# Minibinder mutations against glycine hydroxymethyltransferase

The target is glycine hydroxymethyltransferase.

Target sequence: MPFLLCIQATTPEYKAYQEQVLSNSAKFAQALTEKGYELVSGGTENHLVLVNLKNKGIDGSRVEKVLKSVHIAANKITVPGDVSAMVPGGIRMGTPALTSRGFVEEDFVKVAEYFDASVNLALKIKAESKGTKLKDFVETLQSSSYVQSEIAKLRHDVEEFAKQFPTIGFEKATMKYKK

Starting binder: MTPEEARREEARVYRQMNALVDLYEATEERNYAEADRLGIAGTPEFERFIDDMEAAFDRVFAPLRRRAEELRALQ

Here is the predicted structure of the unmutated complex.
């Protein structure tokens, strides 16, 4: 690590950013809980939100495909109770990237709405799939004109919401690029 | 082992399990894409190959899952 990067990590602005990351994660977790999602407790990384999808009847692999299609950054993960590498039961999402763009707590309420819409769409795709394998889900996702129309509508809403925020910069409150 | 040590080790085991999940999906996607290119998708021979590969992934996953369960019980 360059010495100047270490100095920046201790600035009041960086500390404020880190505090916002944690506050955003807490609000995001609260919003998801209010929508009926179970969260995976524990761990040492409070900038991450870990969702257990088992109570929704769907897995992280399928939900990840929809989230990526609507441009929401997320990763499938294993959760307690999983028995196979083929069916990871959860989704991991982080708040640092969006926080660096100026997202605050109430913006993560909106992100939770988009996440929930994505899960509901994934459930519809799963119900329409001709088989039980992930390949069958992906085929339906890619080939159904109804599903693609729904994906496009949700992606558009996500993109229009995200456009309100800068895509580069680290400074809190008045984030700006420096060359 | 202290509860905090068990928590840290559990996190390490979950990172290994998640890496295995990612590797499985990437491998499956490549295998199906290659099977489509070669015209063997859906043949009994290809499906057996997929079943054998899935069983191999679960043979690696099972001890990791058991270790994670043991570590959770220590917390």
């Amino acid at each position: 690590m360059p010495f100047l990067l270490c100095i920046q990590a201790t600035t009041p602005e960086y500390k404020a950013y880190q505090e916002q990351v944690l506050s955003n994660s807490a609000k995001f977790a609260q919003a998801l809980t209010e929508k009926g999602y179970e969260l995976v407790s524990g761990g040492t990384e409070n900038h991450l939100v870990l969702v257990n999808l088992k109570n929704k009847g769907i897995d992280g692999s399928r939900v990840e495909k929809v989230l990526k299609s609507v441009h929401i950054a997320a990763n499938k993960i294993t959760v307690p109770g999983d028995v196979s590498a083929m069916v990871p039961g959860g989704i991991r999402m982080g708040t640092p990237a969006l926080t660096s763009r100026g997202f605050v707590e109430e913006d993560f309420v909106k992100v939770a709405e988009y996440f929930d819409a994505s899960v509901n769409l994934a459930l519809k795709i799963k119900a329409e799939s001709k088989g039980t394998k992930l390949k069958d889900f992906v085929e339906t996702l890619q080939s159904s004109s109804y599903v693609q129309s729904e994906i496009a509508k949700l992606r558009h809403d996500v993109e229009e919401f995200a456009k309100q925020f800068p895509t580069i910069g680290f400074e809190k409150a008045t984030m700006k690029y420096k060359k | 082992m202290t509860p905090e040590e068990a928590r840290r080790e559990e996190a390490r085991v979950y990172r290994q399990m998640n890496a295995l999940v990612d590797l499985y999906e990437a491998t499956e996607e490549r295998n199906y894409a290659e099977a489509d290119r070669l015209g063997i998708a859906g043949t009994p021979e290809f499906e057996r190959f997929i079943d054998d590969m899935e069983a191999a992934f679960d043979r690696v996953f099972a001890p990791l899952r058991r270790r994670a369960e043991e570590l959770r019980a220590l917390q």

All structures and binding changes here are computed predictions, not lab measurements.

## Round 1: M17D and E25Y

On the binder's first helix, Met17 grazes target Thr78. Binder Glu25 forms salt bridges with the target's Lys65 and Lys76 and touches Leu134, though it sits near the like-charged Glu64.

Here the two mutations are examined together, and predicted binding is greatly diminished. No reliable binding arrangement emerges. Removing the charge between two lysines may be costly, as may adding one beside target Thr78, but the effects cannot be separated. The starting design remains the current lead.

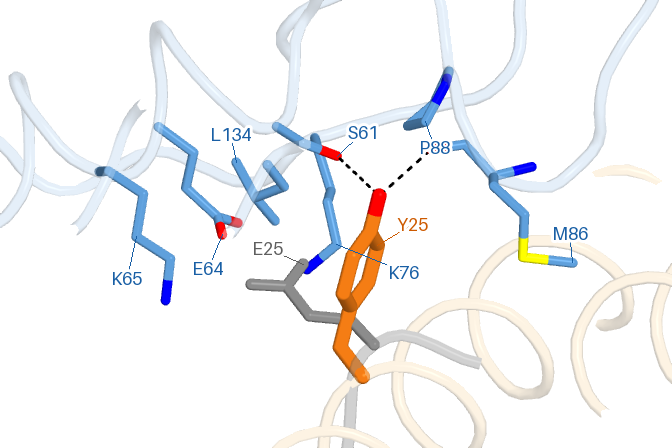
E25Y near target Glu64, Lys65 and Lys76, with the old side chain gray, the new one orange and target residues blue. Throughout, dashed lines are the polar contacts of just the one model drawn; the description keeps to bonds found in a majority of the models.

## Round 2: V21L

Binder Val21, in the first helix, nestles against the target's Lys76, Ala85 and Pro88.

So here's the deal with V21L: it is predicted to bind far worse. Leucine touches target Ile77 and Pro88, and the binder shifts. New contacts form, but binder Asn18 loses a hydrogen bond to target Thr78, and binder Asp22 loses its salt bridge to target Lys76. The site seems too tight for an extra carbon, so valine stays.

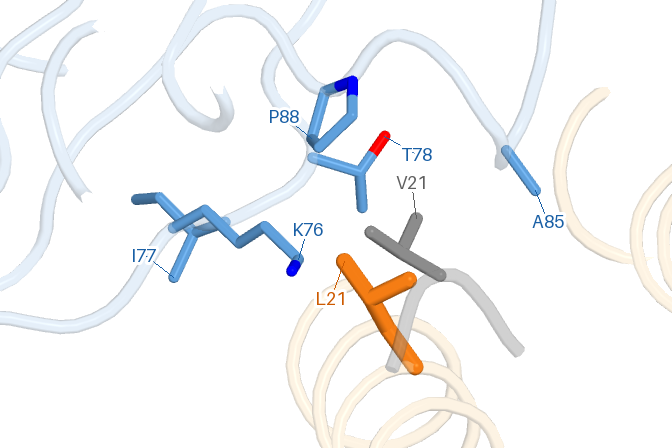
V21L among target Lys76, Ile77, Ala85 and Pro88.

## Round 3: Y14F

Earlier in the same helix, binder Tyr14 lies against a target loop at Thr78, Val79 and Pro80.

Let's talk about Y14F: it leaves predicted binding about the same. Phenylalanine keeps those contacts, and binder Arg72 settles against target Pro80. The hydroxyl appears dispensable, but the current lead keeps tyrosine.

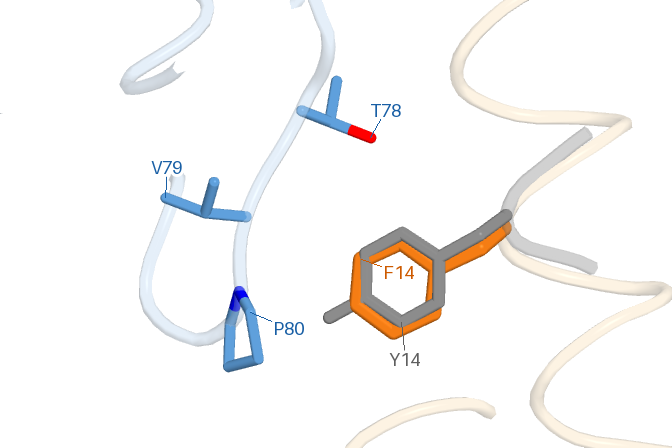
Y14F beside target Thr78, Val79 and Pro80.

## Round 4: F61V and R72V

On the binder's second helix, Phe61 contacts the target's Thr78 and the loop from Asp82 to Ala85. Binder Arg72 only brushes target Pro80.

With valine at both positions, modelled binding is sharply diminished, and the binder has no dependable placement. Losing the large ring is the likelier cause, although this pair alone cannot show that. Neither mutation is kept.

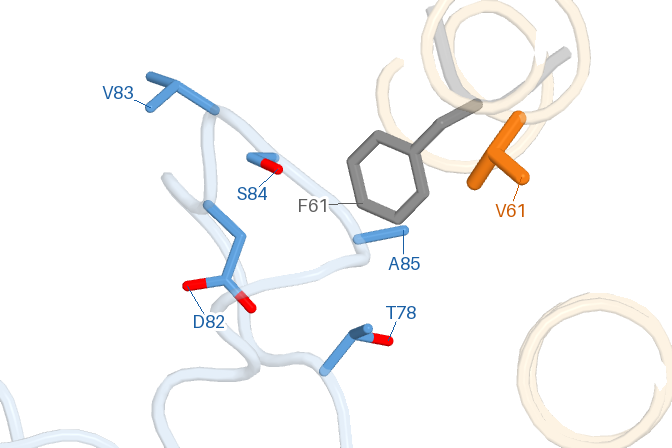
F61V with target Thr78 and Asp82 through Ala85.

## Round 5: F61R

This time binder Phe61 changes alone, trading its ring against the target loop for a flexible, positive side chain.

The variant is predicted to bind far worse, with no convincing complex. Arginine might seem a partner for target Asp82, but this patch probably needs a flat, nonpolar surface. Phe61 stays.

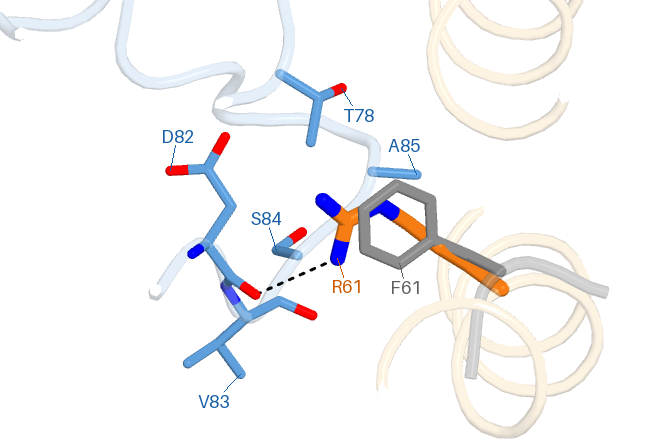
F61R with target Thr78 and Asp82 through Ala85.

## Round 6: Y14W

Binder Tyr14, resting on target Thr78, Val79 and Pro80, becomes the bulkier tryptophan.

That hurts predicted binding. Tryptophan reaches the same residues, but binder Arg65 loses contact with target Val83. Since phenylalanine is tolerated, the double ring may be large enough to disturb how the binder sits. The current lead is unchanged.

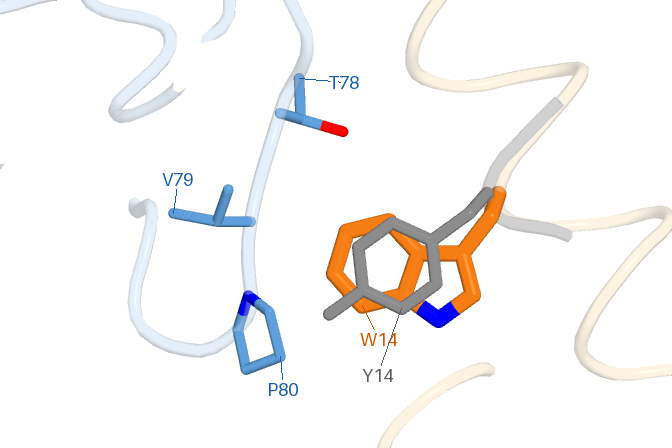
Y14W beside target Thr78, Val79 and Pro80.

## Round 7: M17L

Binder Met17, in marginal contact with target Thr78, becomes leucine, which is branched but also nonpolar.

Computed binding is essentially unaffected. Leucine rests more fully on target Thr78, but that contact apparently adds little, and methionine is retained.

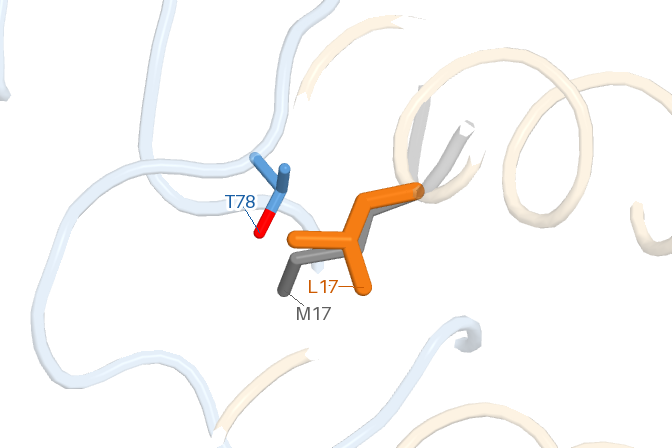
M17L next to target Thr78.

## Round 8: Y24W

Tyr24, on the binder's first helix, leans on Met86 in a target loop.

Here's the deal with Y24W: it is predicted to bind better. Tryptophan keeps that contact, and binder Phe57 now meets target Met86 too. A broader ring plausibly covers more of the flexible, greasy methionine. This variant becomes the current lead.

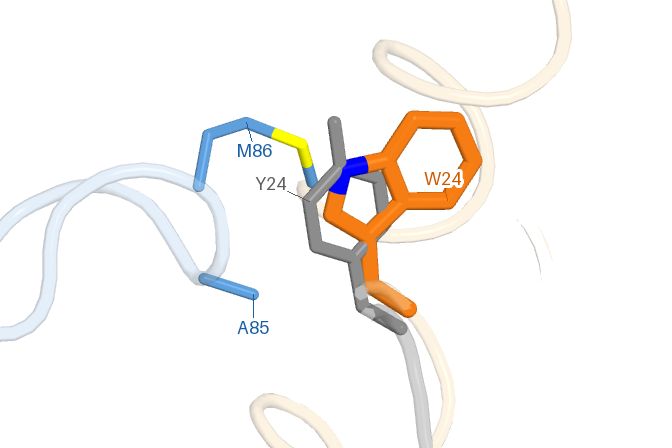
Y24W beside target Ala85 and Met86.

## Round 9: D36K and E54D

Binder Asp36, in the first helix, has no stable target partner. Binder Glu54, in the second, touches target Met86.

Let's talk about this pair: it helps predicted binding. The shorter Asp54 still touches target Met86, while Lys36 remains unpartnered. Binder Trp24 and Glu25 gain contact with target Leu134, and binder Met17 with target Thr78, while binder Phe57 leaves target Met86. The interface may settle more snugly, but neither mutation can take individual credit. Both join the current lead.

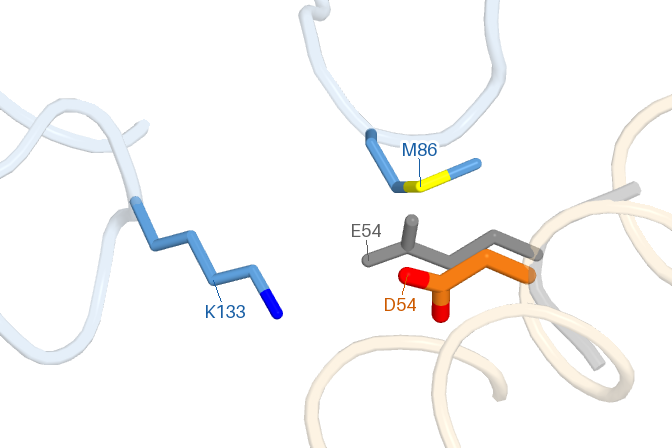
E54D near target Met86 and Lys133.

## Round 10: I50E

Ile50, a nonpolar residue on the binder's second helix, only just reaches target Lys133.

Here a negative charge is examined, and modelled binding is enhanced. Glu50 forms salt bridges with target Lys133 and Lys135, while binder Glu47 gives up its bridge to Lys133. Target Glu139 also gains a hydrogen bond from binder Tyr32 and a salt bridge from binder Lys36. Matching an acid to the neighboring lysines likely explains the gain. I50E is carried forward.

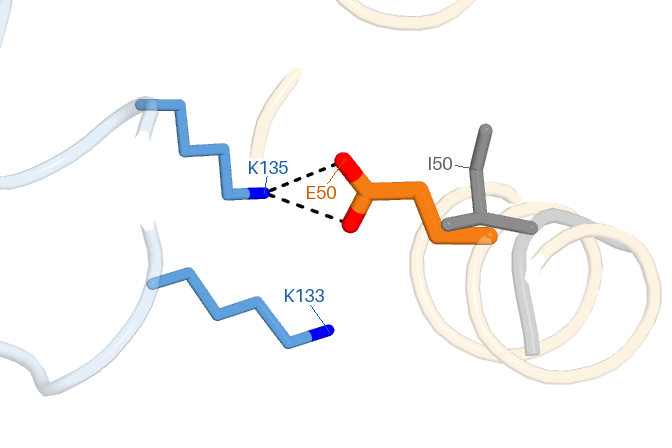
I50E with target Lys133 and Lys135.

## Round 11: Y14T and Y32K

Binder Tyr14 covers target Thr78 through Pro80. Farther along the first helix, Tyr32 touches target Lys135 and Glu139, hydrogen bonding to the latter.

This variant is expected to bind far worse than the current lead, and its position on the target is uncertain. Threonine may cover too little of the loop, and lysine may be repelled by target Lys135. Either could be responsible, and both are dropped.

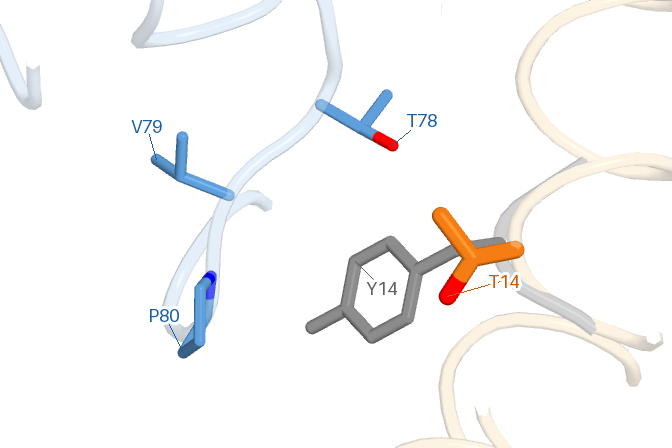
Y14T, laid onto the earlier design's pose, beside target Thr78, Val79 and Pro80.

## Round 12: N18V and E29D

In the first helix, binder Asn18 touches target Ile77 and hydrogen bonds to both the backbone and side chain of target Thr78. Binder Glu29 pairs with target Lys65.

Together, these mutations badly hurt predicted binding. Val18 touches target Ile77 and Thr78, but its side chain cannot hydrogen bond. Asp29 loses the salt bridge, perhaps for lack of reach, and binder Leu20 parts from target Ala85. Both polar losses could contribute, and neither mutation is kept.

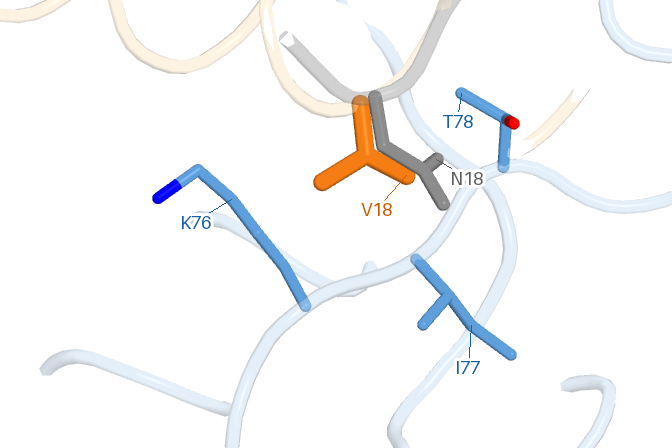
N18V near target Lys76, Ile77 and Thr78.

## Round 13: E50L

Binder Glu50, which bridges target Lys133 and Lys135, becomes an uncharged leucine.

Computed binding is diminished. Leu50 lies against target Lys135 and binder Glu47 takes over both salt bridges, but binder Lys36 loses target Glu139. With isoleucine and leucine both trailing glutamate, position 50 appears to be a particularly useful place for an acid. Glu50 stays.

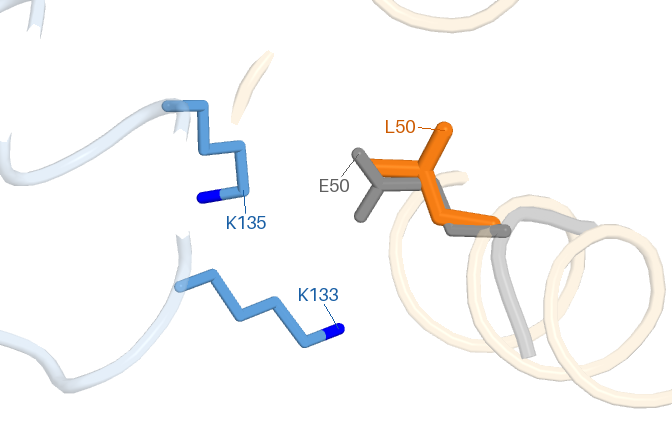
E50L with target Lys133 and Lys135.

## Round 14: M17Q and F61H

Binder Met17 and Phe61 both contact target Thr78 in the current lead, and Phe61 also spans target Asp82 through Ala85.

The deal with this variant is that it is predicted to bind far worse. No trustworthy complex emerges. Histidine is smaller and more polar than phenylalanine, so the result fits a need for a nonpolar ring, though glutamine may share the blame. Both mutations are set aside.

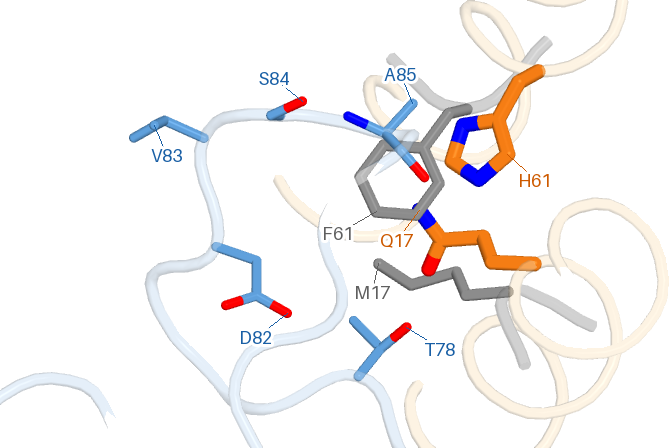
F61H and M17Q with target Thr78 and Asp82 through Ala85.

## Round 15: M17L

Leucine returns at binder position 17, where methionine now sits steadily against target Thr78.

The swap doesn't appreciably change predicted binding. Leucine keeps that contact, while binder Leu20 loses target Ala85. Either nonpolar residue seems adequate here, and the current lead keeps Met17.

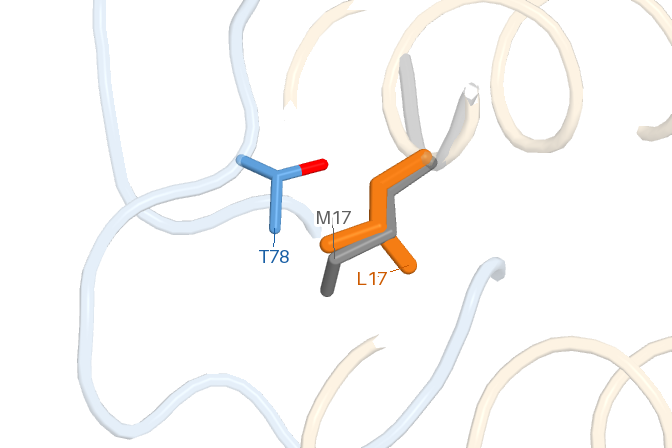
M17L next to target Thr78.

## What this target wants from a binder

The best design of the series carries Y24W, D36K, I50E and E54D. It has a confidently modelled interface and is predicted to bind far better than the start.

Final binder: MTPEEARREEARVYRQMNALVDLWEATEERNYAEAKRLGIAGTPEFERFEDDMDAAFDRVFAPLRRRAEELRALQ

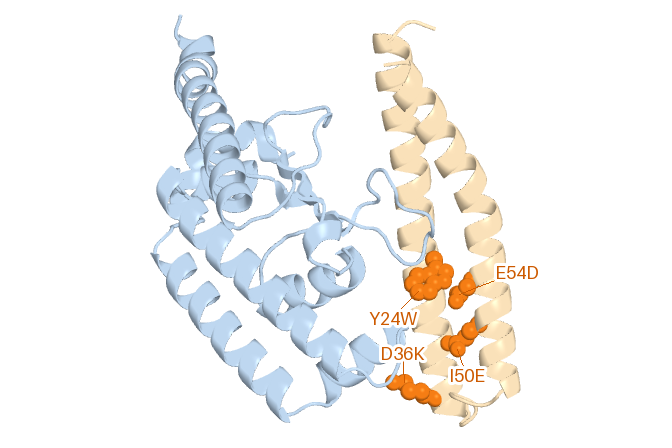
The final complex, with the target pale blue, the binder pale orange and side chains that differ from the start as orange spheres.

The predictions favor aromatic rings sized to the target's loops. On the binder, that means phenylalanine at 61 against target Thr78 and Asp82 through Ala85, tryptophan at 24 against target Met86 and Leu134, and tyrosine or phenylalanine at 14 by target Pro80. Binder position 21 does better with compact valine, while 17 accepts methionine or leucine.

They also favor matched polar partners, most clearly binder Glu50 beside target Lys133 and Lys135. The best design keeps binder Asn18 hydrogen bonded to target Thr78, binder Glu25 and Glu29 paired with target lysines, binder Tyr32 and Lys36 facing target Glu139, and binder Asp54 against target Met86, though these positions change only in paired mutations. Binder Asp22 and Asp58 make polar contacts too, but are untested.

The predictions argue against extra bulk at binder positions 14 and 21, a nonpolar residue at 50, and a charge in place of Phe61. Smaller residues at 61, and removing the first helix's hydrogen bonds or salt bridges, also look risky.